# An antibody Fv against a Methylococcaceae DUF1902 protein

The antibody covers a patch of the Methylococcaceae DUF1902 domain-containing protein where beta strands meet a helix. The strands mix glutamates with valines and threonines, while the helix presents an arginine and several aliphatic side chains.

Target sequence: MATIFVIDVSVCEGVWTAECDELGLVTEAASYDELTKRAGAIAPELAELNHVDLDSDSIRLRFSHEQSFNRLAG

Starting Fv: VH: QVQLKESGPGLVAPSQSLSITCTVSGFSLTDYHVHWVRQPPGKGLEWLGVIQVLGTTNYNSALMSRVSISKDNSKSQVFLKMKSLQTDDTAMYYCARGPDYYSAFYYLMDYWGQGTSVTVSS VL: QAVVTQESALTTSPGETVTLTCRSSTGAVTNGHFANWVQEKPDHLFTGLIGGTSKRFPGVPARFSGSLIGDKAALTITGAQTEDEAIYFCALAHKRRVVFGGGTKLTVL

Predicted starting complex, target first:
């Protein structure tokens, strides 16, 4: 059974930020791809530190980022 | 040898702006985050905010409309700016080294500067 | 809106074990609050001791240890020394922000 952690993603002036309050995760990167790799590298350690009951094979990260596409839609 | 040193104006009139510079040595601002903290006289510590390696900032929510943190990596300097000062902004102001860029432990503060005293008085 | 609470003062003697605690108004302290412990000595000399609940920084004496005890973060000094007389602040991370406690003045008599 996978435990899903929602990672809030934002970008400002070319810098991507990932945040997850449940994990205490905060990191940044120069691209979205790098950001997801960094979050994936540190999330298991953070989950273990927070004593979240885990099957370590079953951590899943959901990256949530909203962008306006209103110009294209409309 | 890791060192941080704050330099500020000392005395500031009410309603004016504050600028403090933190000069670092023994590590690079391209490798480590930096925090700002203050301590009013006879009181505890208050976190002001942090600037991350790539420039992302996070601020104390009570102060975020008045506080700005920036840096110049090539000069090894981090800047704290604060506007609309009042007498209760009188404090010692410190910068502290945060974790390295790759650390999972975002909120560490291991090395502290000596602090700079700022008095807000007419 | 979190408030972090510490004992205002504690007294111990050389050689004794003393534990300082750090409580959050938002609930139990977990490792995800990344408890930091900072020592303040005279002339505004601040030194980080422990971060991430239990990770002692390089050069910090082994008598300092950090842990979670019940719903609180704790700093334990095993075999207190007279030089440990200082003010100790804890800091907890909450929603990308850091909140300091009011500090505990430790007296070693």
């Amino acid at each position: 059974m996978a435990t899903i952690f929602v990672i809030d993603v934002s970008v400002c002036e070319g810098v991507w930020t990932a945040e997850c309050d449940e994990l205490g995760l905060v990191t940044e990167a120069a691209s979205y791809d790098e950001l997801t790799k960094r979050a994936g590298a540190i999330a298991p350690e953070l989950a273990e530190l927070n004593h979240v009951d885990l099957d370590s094979d079953s951590i899943r990260l959901r990256f949530s980022h909203e962008q306006s596409f209103n110009r294209l839609a409309g | 040898q890791v060192q941080l040193k704050e330099s500020g104006p000392g005395l500031v009139a009410p309603s004016q702006s504050l600028s403090i510079t933190c000069t670092v040595s023994g590590f690079s601002l391209t490798d480590y985050h930096v925090h700002w903290v203050r301590q009013p006289p006879g009181k505890g510590l208050e976190w002001l905010g942090v600037i991350q390696v790539l420039g992302t900032t996070n601020y104390n929510s009570a102060l975020m409309s008045r506080v700005s943190i920036s840096k110049d990596n090539s000069k090894s300097q981090v800047f704290l700016k604060m506007k609309s000062l009042q007498t209760d902004d009188t404090a010692m102001y410190y910068c502290a080294r945060g974790p390295d860029y790759y650390s999972a432990f975002y909120y560490l503060m291991d090395y502290w500067g000596q602090g700079t005293s700022v008095t807000v008085s007419s | 809106q979190a408030v972090v609470t510490q004992e205002s003062a504690l007294t111990t003697s050389p050689g004794e074990t003393v534990t300082l605690t750090c409580r959050s108004s938002t609930g139990a302290v977990t490792n995800g609050h990344f408890a930091n412990w900072v020592q303040e000595k005279p002339d505004h000399l601040f030194t980080g001791l422990i971060g991430g609940t239990s990770k002692r920084f390089p050069g910090v004496p082994a008598r300092f240890s950090g842990s979670l005890i019940g719903d609180k973060a704790a700093l334990t000094i095993t075999g207190a020394q007279t030089e440990d007389e200082a003010i100790y602040f804890c800091a907890l991370a909450h929603k990308r922000r850091v909140v300091f406690g009011g500090g505990t003045k430790l007296t070693v008599l």

Every structure and outcome here comes from prediction, with nothing measured. Numbering is sequential along each chain, and each round edits the best design so far, the incumbent.

## Contacts along the strands and the end of the helix

Round 1 makes light-chain Phe34Leu in CDR1, replacing a ring that rests against target Gly24 and Leu46. The ranking hardly moves, so the incumbent stays. Leucine reaches only Gly24, and light-chain Lys95 leaves target Asp21, suggesting that the lost contacts contribute little.

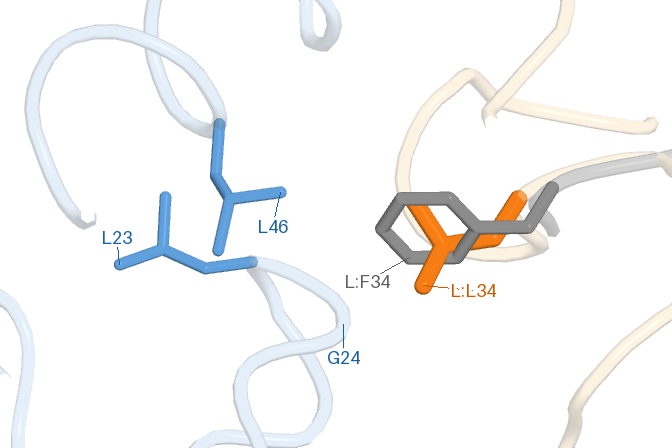
Light-chain Phe34Leu, with the old side chain in gray, the new one in orange, and target Leu23, Gly24 and Leu46 in blue. Dashes in these pictures mark polar contacts in a single prediction; the description keeps to bonds found in a majority of the models.

Round 2 tries heavy-chain Gln52Pro in CDR2, where the glutamine lies against target Glu28. The calculation has no real preference, and glutamine remains. Proline only grazes Glu28, and heavy-chain Thr56 loses a hydrogen bond to it. A new contact between light-chain Asn31 and target Asn50 may compensate.

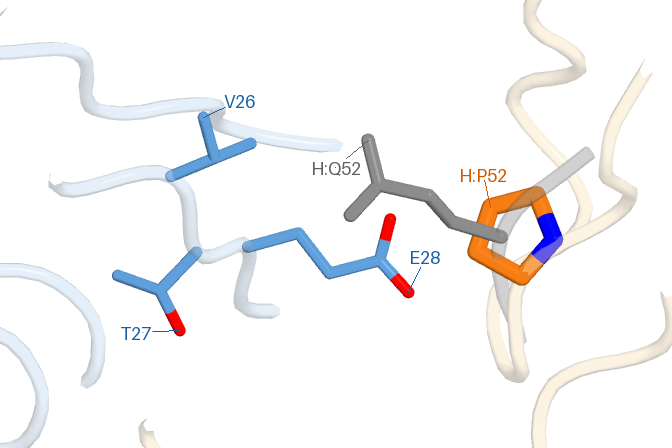
Heavy-chain Gln52Pro beside target Val26, Thr27 and Glu28.

Round 3 combines heavy-chain Asn58Gly in CDR2 with Tyr102Asn and Tyr106His in CDR3. Asn58 and Tyr102 skim target Glu19 and Arg38, respectively, while Tyr106 leans on target Val26. The variant ranks about level and is set aside. Gly58 has no lasting contact, Asn102 hydrogen-bonds to Arg38, and His106 stays against Val26 while bonding to its backbone. Such bonds may only repay the cost of displacing water.

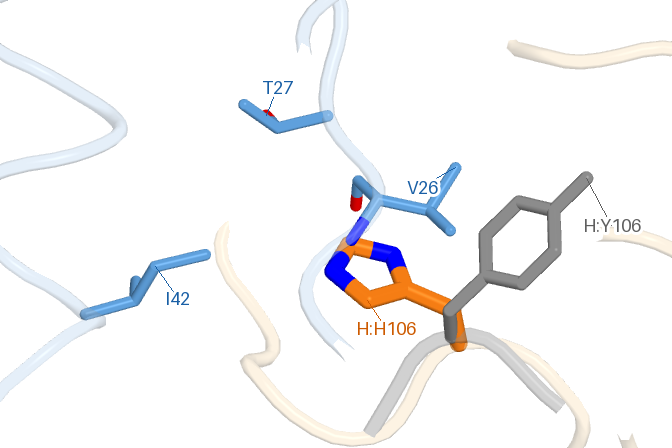
Heavy-chain Tyr106His with target Val26, Thr27 and Ile42.

Round 4 pairs light-chain Asn31Gly and Gly32Ile in CDR1. Asn31 touches target Leu49 and hydrogen-bonds to its backbone and to target His51, while the Gly32 backbone bonds to target Asn50. The pair is predicted to stabilize the complex and is carried forward. Gly31 merely brushes Asn50, but Ile32 keeps the backbone bond and covers target Leu23 and Gly24. Added nonpolar burial plausibly outweighs the lost bonds, though neither edit is tested alone.

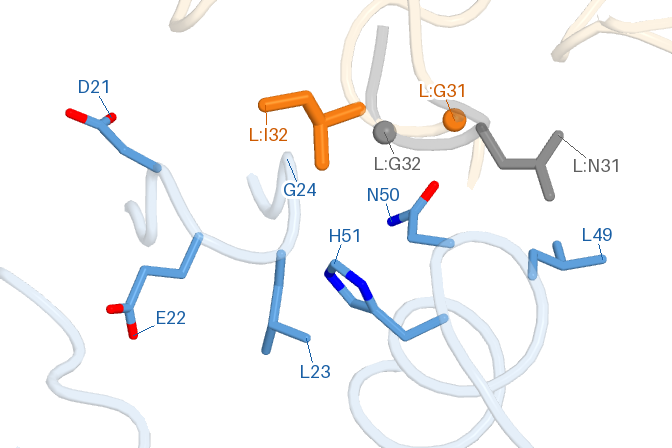
Light-chain Asn31Gly and Gly32Ile near target Leu23, Gly24, Leu49, Asn50 and His51.

Round 5 makes light-chain Arg97Gln, at a CDR3 position with no persistent target contact. It ranks higher and joins the incumbent. Glutamine does not engage the target either, so the contacts leave this gain unexplained.

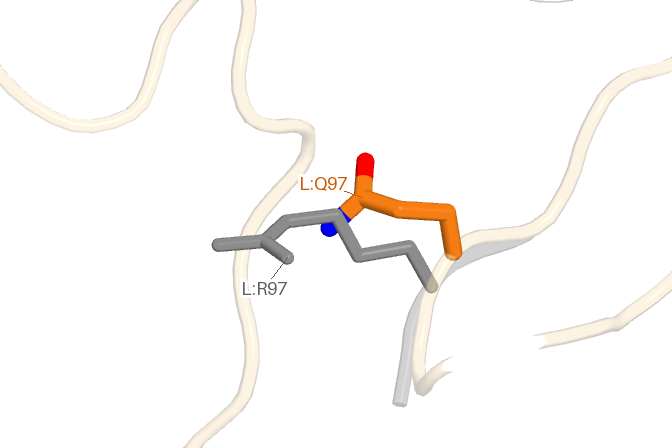
Light-chain Arg97Gln, with no target residue close enough to draw.

## Heavy-chain CDR3 between helix and strand

Round 6 brings together heavy-chain Ser103Trp and Ala104Val and light-chain Gly31Leu. Ser103 has no regular partner, Ala104 lightly touches target Ile42 and Leu46, and Gly31 skims target Asn50. The result is a predicted loss, and all three are dropped. Trp103 finds no partner, Val104 presses on target Glu45 and Leu46, and Leu31 meets target Leu49 and Asn50. The extra bulk may fit the helix poorly despite touching more of it, but no single edit can be blamed.

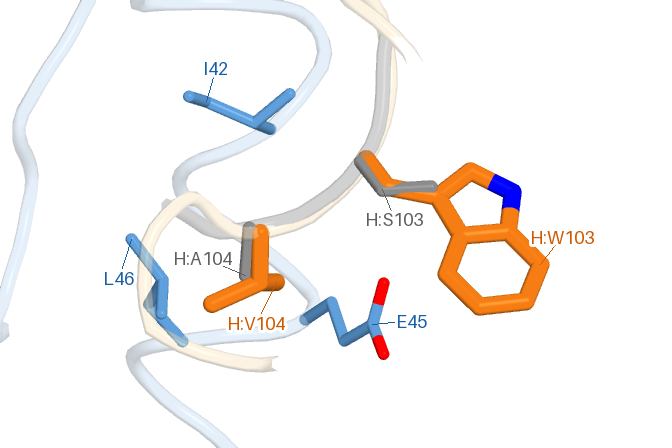
Heavy-chain Ala104Val and Ser103Trp with target Ile42, Glu45 and Leu46.

Round 7 introduces heavy-chain Tyr101Val and Phe105Ile. Tyr101 lies against target Glu28 and Arg38, hydrogen-bonding to the Glu28 backbone and to Arg38, while Phe105 here contacts target Val26. The calculation strongly disfavors the pair, leaving the incumbent in place. Ile105 still touches Val26, whereas Val101 retains only packing against Arg38. Loss of the tyrosine's bridge from strand to helix is the likeliest cause, although the edits are not separated.

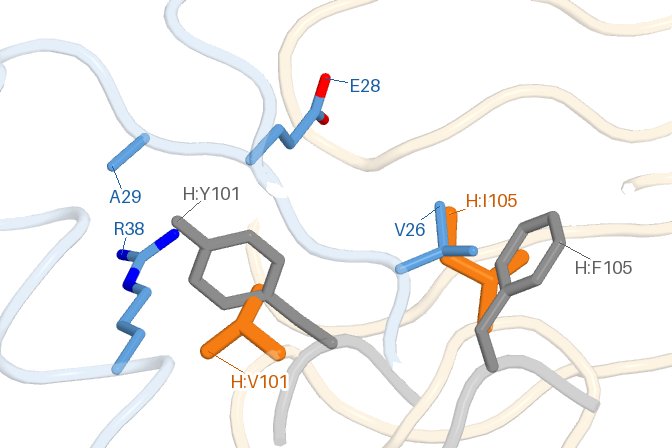
Heavy-chain Tyr101Val and Phe105Ile with target Val26, Glu28, Ala29 and Arg38.

Round 8 tests heavy-chain Tyr106Pro, removing a ring that covers target Gly24 and Val26. Predicted stability is essentially unchanged, and the edit is not adopted. Proline scarcely reaches either residue, so the ring appears dispensable. Elsewhere, heavy-chain Thr56 gains a hydrogen bond to target Thr17 as light-chain Ile32 loses its bond to target Asn50.

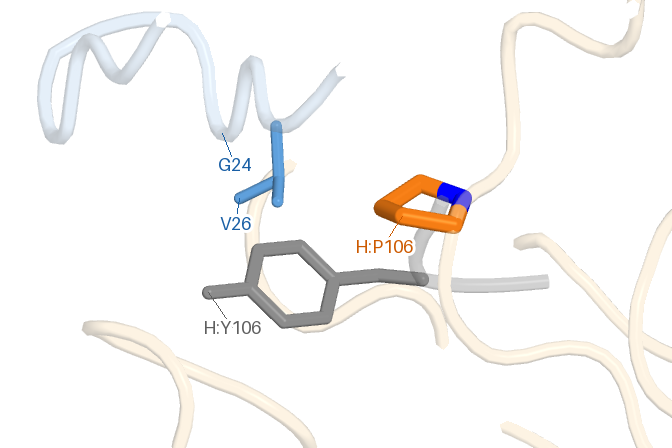
Heavy-chain Tyr106Pro beside target Gly24 and Val26.

## Around target Glu28 and Glu19

Round 9 makes heavy-chain Leu54Ile in CDR2. The leucine nestles against target Val15, Glu28 and Ala29, and its backbone hydrogen-bonds to Glu28. A large predicted loss follows, so leucine stays. Isoleucine touches the same residues but lacks the bond. Its branch at the beta carbon may keep the backbone from approaching the glutamate properly.

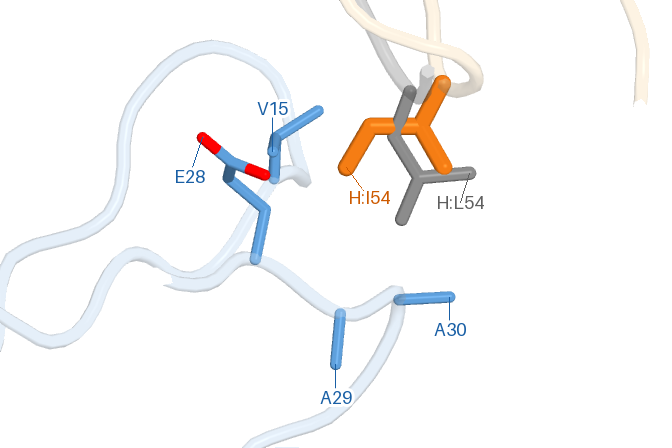
Heavy-chain Leu54Ile against target Val15, Glu28, Ala29 and Ala30.

Round 10 couples heavy-chain Leu54Ile, at that same site, with light-chain Arg96Tyr in CDR3, where arginine lies against target Glu19 in a salt bridge. This variant ranks far lower and is discarded. Tyr96 contacts target Val26 instead, Ile54 leaves target Val15, and the backbones of heavy-chain residues 53 and 54 lose their bonds to target Glu28. Given round 9, the isoleucine could explain much of the drop.

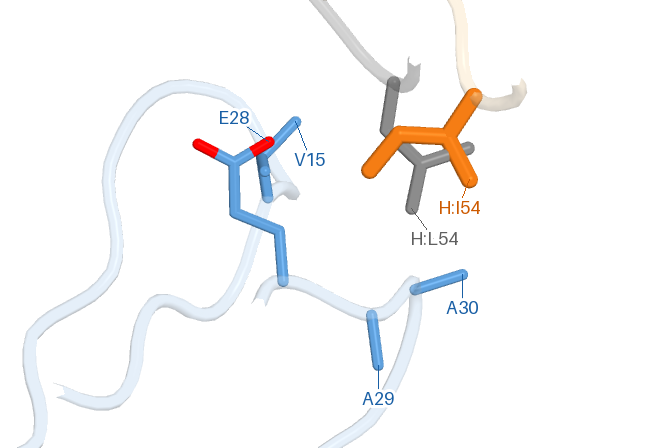
The heavy-chain Leu54Ile edit of this pair, with target Val15, Glu28, Ala29 and Ala30.

Round 11 makes light-chain Arg96Tyr alone, again replacing the partner of target Glu19. It is predicted to destabilize the complex, and arginine is retained. Tyrosine touches target Glu19 and Val26, but a neutral ring apparently cannot make up for the salt bridge.

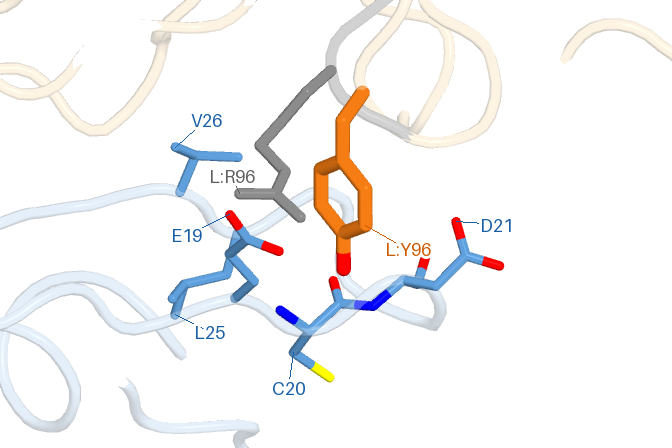
Light-chain Arg96Tyr near target Glu19, Asp21 and Val26.

Round 12 tries heavy-chain His33Lys in CDR1, where histidine just reaches target Glu28. Neither gain nor loss is predicted, and the incumbent stands. Lysine makes no stable contact, suggesting that a nearby positive charge offers little unless it is placed to pair.

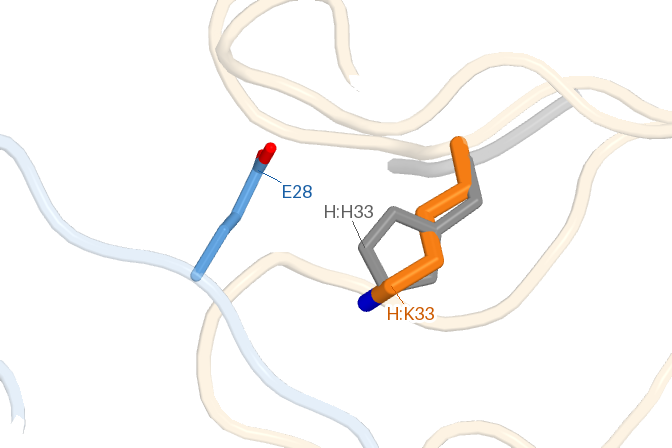
Heavy-chain His33Lys with target Glu28.

## Heavy-chain CDR2 and the CDR3 loops

Round 13 combines heavy-chain Gln52Phe, Asn58Phe and Tyr106Pro. Gln52 rests on target Glu28, Asn58 has no consistent contact, and Tyr106 covers target Gly24 and Val26. The calculation favors this variant, which becomes the incumbent. Both phenylalanines settle on Val26, with Phe52 also against Glu28, while Pro106 makes only glancing contact. Heavy-chain Leu54 now reaches target Ala30, and heavy-chain Thr56 bonds to target Thr17. Since proline alone is neutral, burial of Val26 by the new rings is a plausible explanation, though the three edits may cooperate.

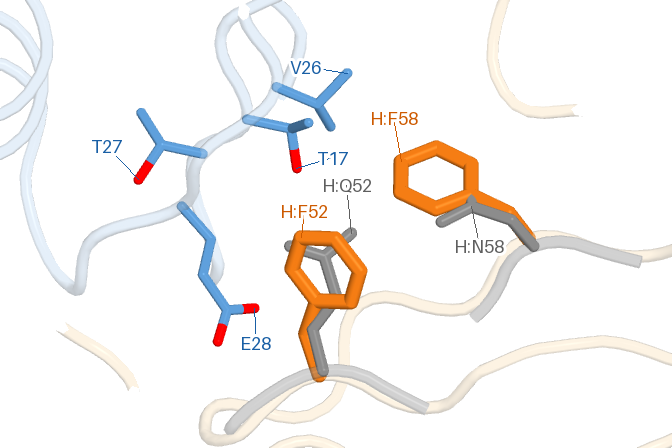
Heavy-chain Gln52Phe and Asn58Phe with target Thr17, Val26, Thr27 and Glu28.

Round 14 makes heavy-chain Phe52Ser and Thr56Arg. Phe52 spans target Val26 and Glu28, and Thr56 hydrogen-bonds to target Thr17 and Glu28. The pair ranks lower and is not kept. Ser52 bonds to Glu28, while Arg56 keeps a bond to Thr17 and reaches target Cys12 but gives up Glu28. Heavy-chain Phe58 also leaves Val26. Either the reduced cover over that valine or the altered bonding could be responsible.

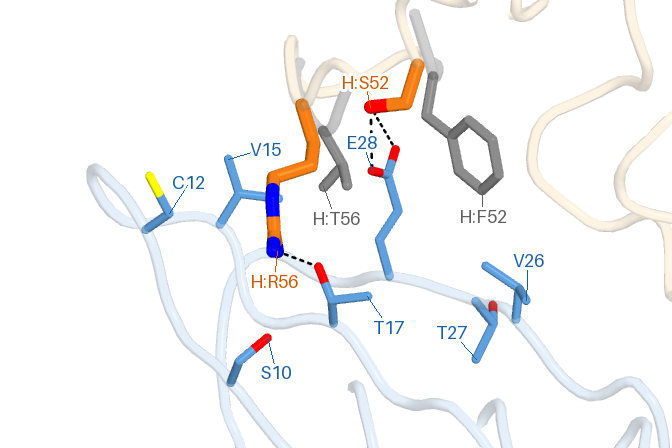
Heavy-chain Phe52Ser and Thr56Arg near target Cys12, Thr17, Val26 and Glu28.

Round 15 edits both CDR3 loops with heavy-chain Asp100Glu and Phe105Asn and light-chain His94Tyr. Asp100 has no lasting contact, Phe105 now lies on target Leu49, and His94 grazes target Asp21. The ranking is about even, so the incumbent holds. None of the new residues engages the target consistently, but light-chain Gly31 and Ile32 pick up contacts with Leu49, perhaps offsetting the missing ring.

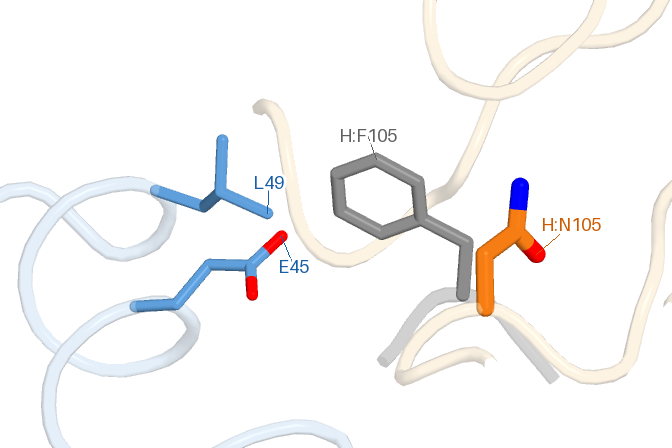
Heavy-chain Phe105Asn beside target Glu45 and Leu49.

## The interface as a whole

The best design is the one from round 13, which ranks far higher than the start and has a confidently predicted interface. It carries heavy-chain Gln52Phe, Asn58Phe and Tyr106Pro, and light-chain Asn31Gly, Gly32Ile and Arg97Gln.

Final Fv: VH: QVQLKESGPGLVAPSQSLSITCTVSGFSLTDYHVHWVRQPPGKGLEWLGVIFVLGTTFYNSALMSRVSISKDNSKSQVFLKMKSLQTDDTAMYYCARGPDYYSAFPYLMDYWGQGTSVTVSS VL: QAVVTQESALTTSPGETVTLTCRSSTGAVTGIHFANWVQEKPDHLFTGLIGGTSKRFPGVPARFSGSLIGDKAALTITGAQTEDEAIYFCALAHKRQVVFGGGTKLTVL

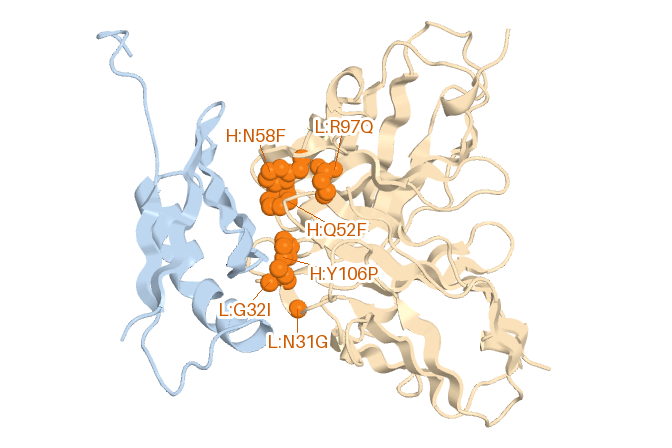
The final complex, with the target in pale blue, the binder in pale orange, and side chains that differ from the start as orange spheres.

The predictions favor a binder that surrounds well-placed polar contacts with nonpolar packing. Target Glu28 is the hub, held by the backbones of heavy-chain Val53 and Leu54, by the small hydroxyl-bearing heavy-chain Thr56, and by heavy-chain Tyr101, which also reaches target Arg38. Target Glu19 prefers a positive partner at light-chain 96. Around these, the favored combinations put aromatic rings at heavy-chain 52 and 58 over target Val26, and glycine at light-chain 31 beside an aliphatic residue at 32 that covers target Leu23 and Gly24. Glutamine is preferred to arginine at light-chain 97, for no evident contact reason.

Heavy-chain 33 and 106 and light-chain 34 tolerate the replacements tried. The calculations argue against beta branching at heavy-chain 54 and against giving up the Glu19 salt bridge. On the evidence of combined edits, they also disfavor stripping hydrogen bonds from heavy-chain 56 or 101, uncovering target Val26, and adding bulk at several positions facing the helix.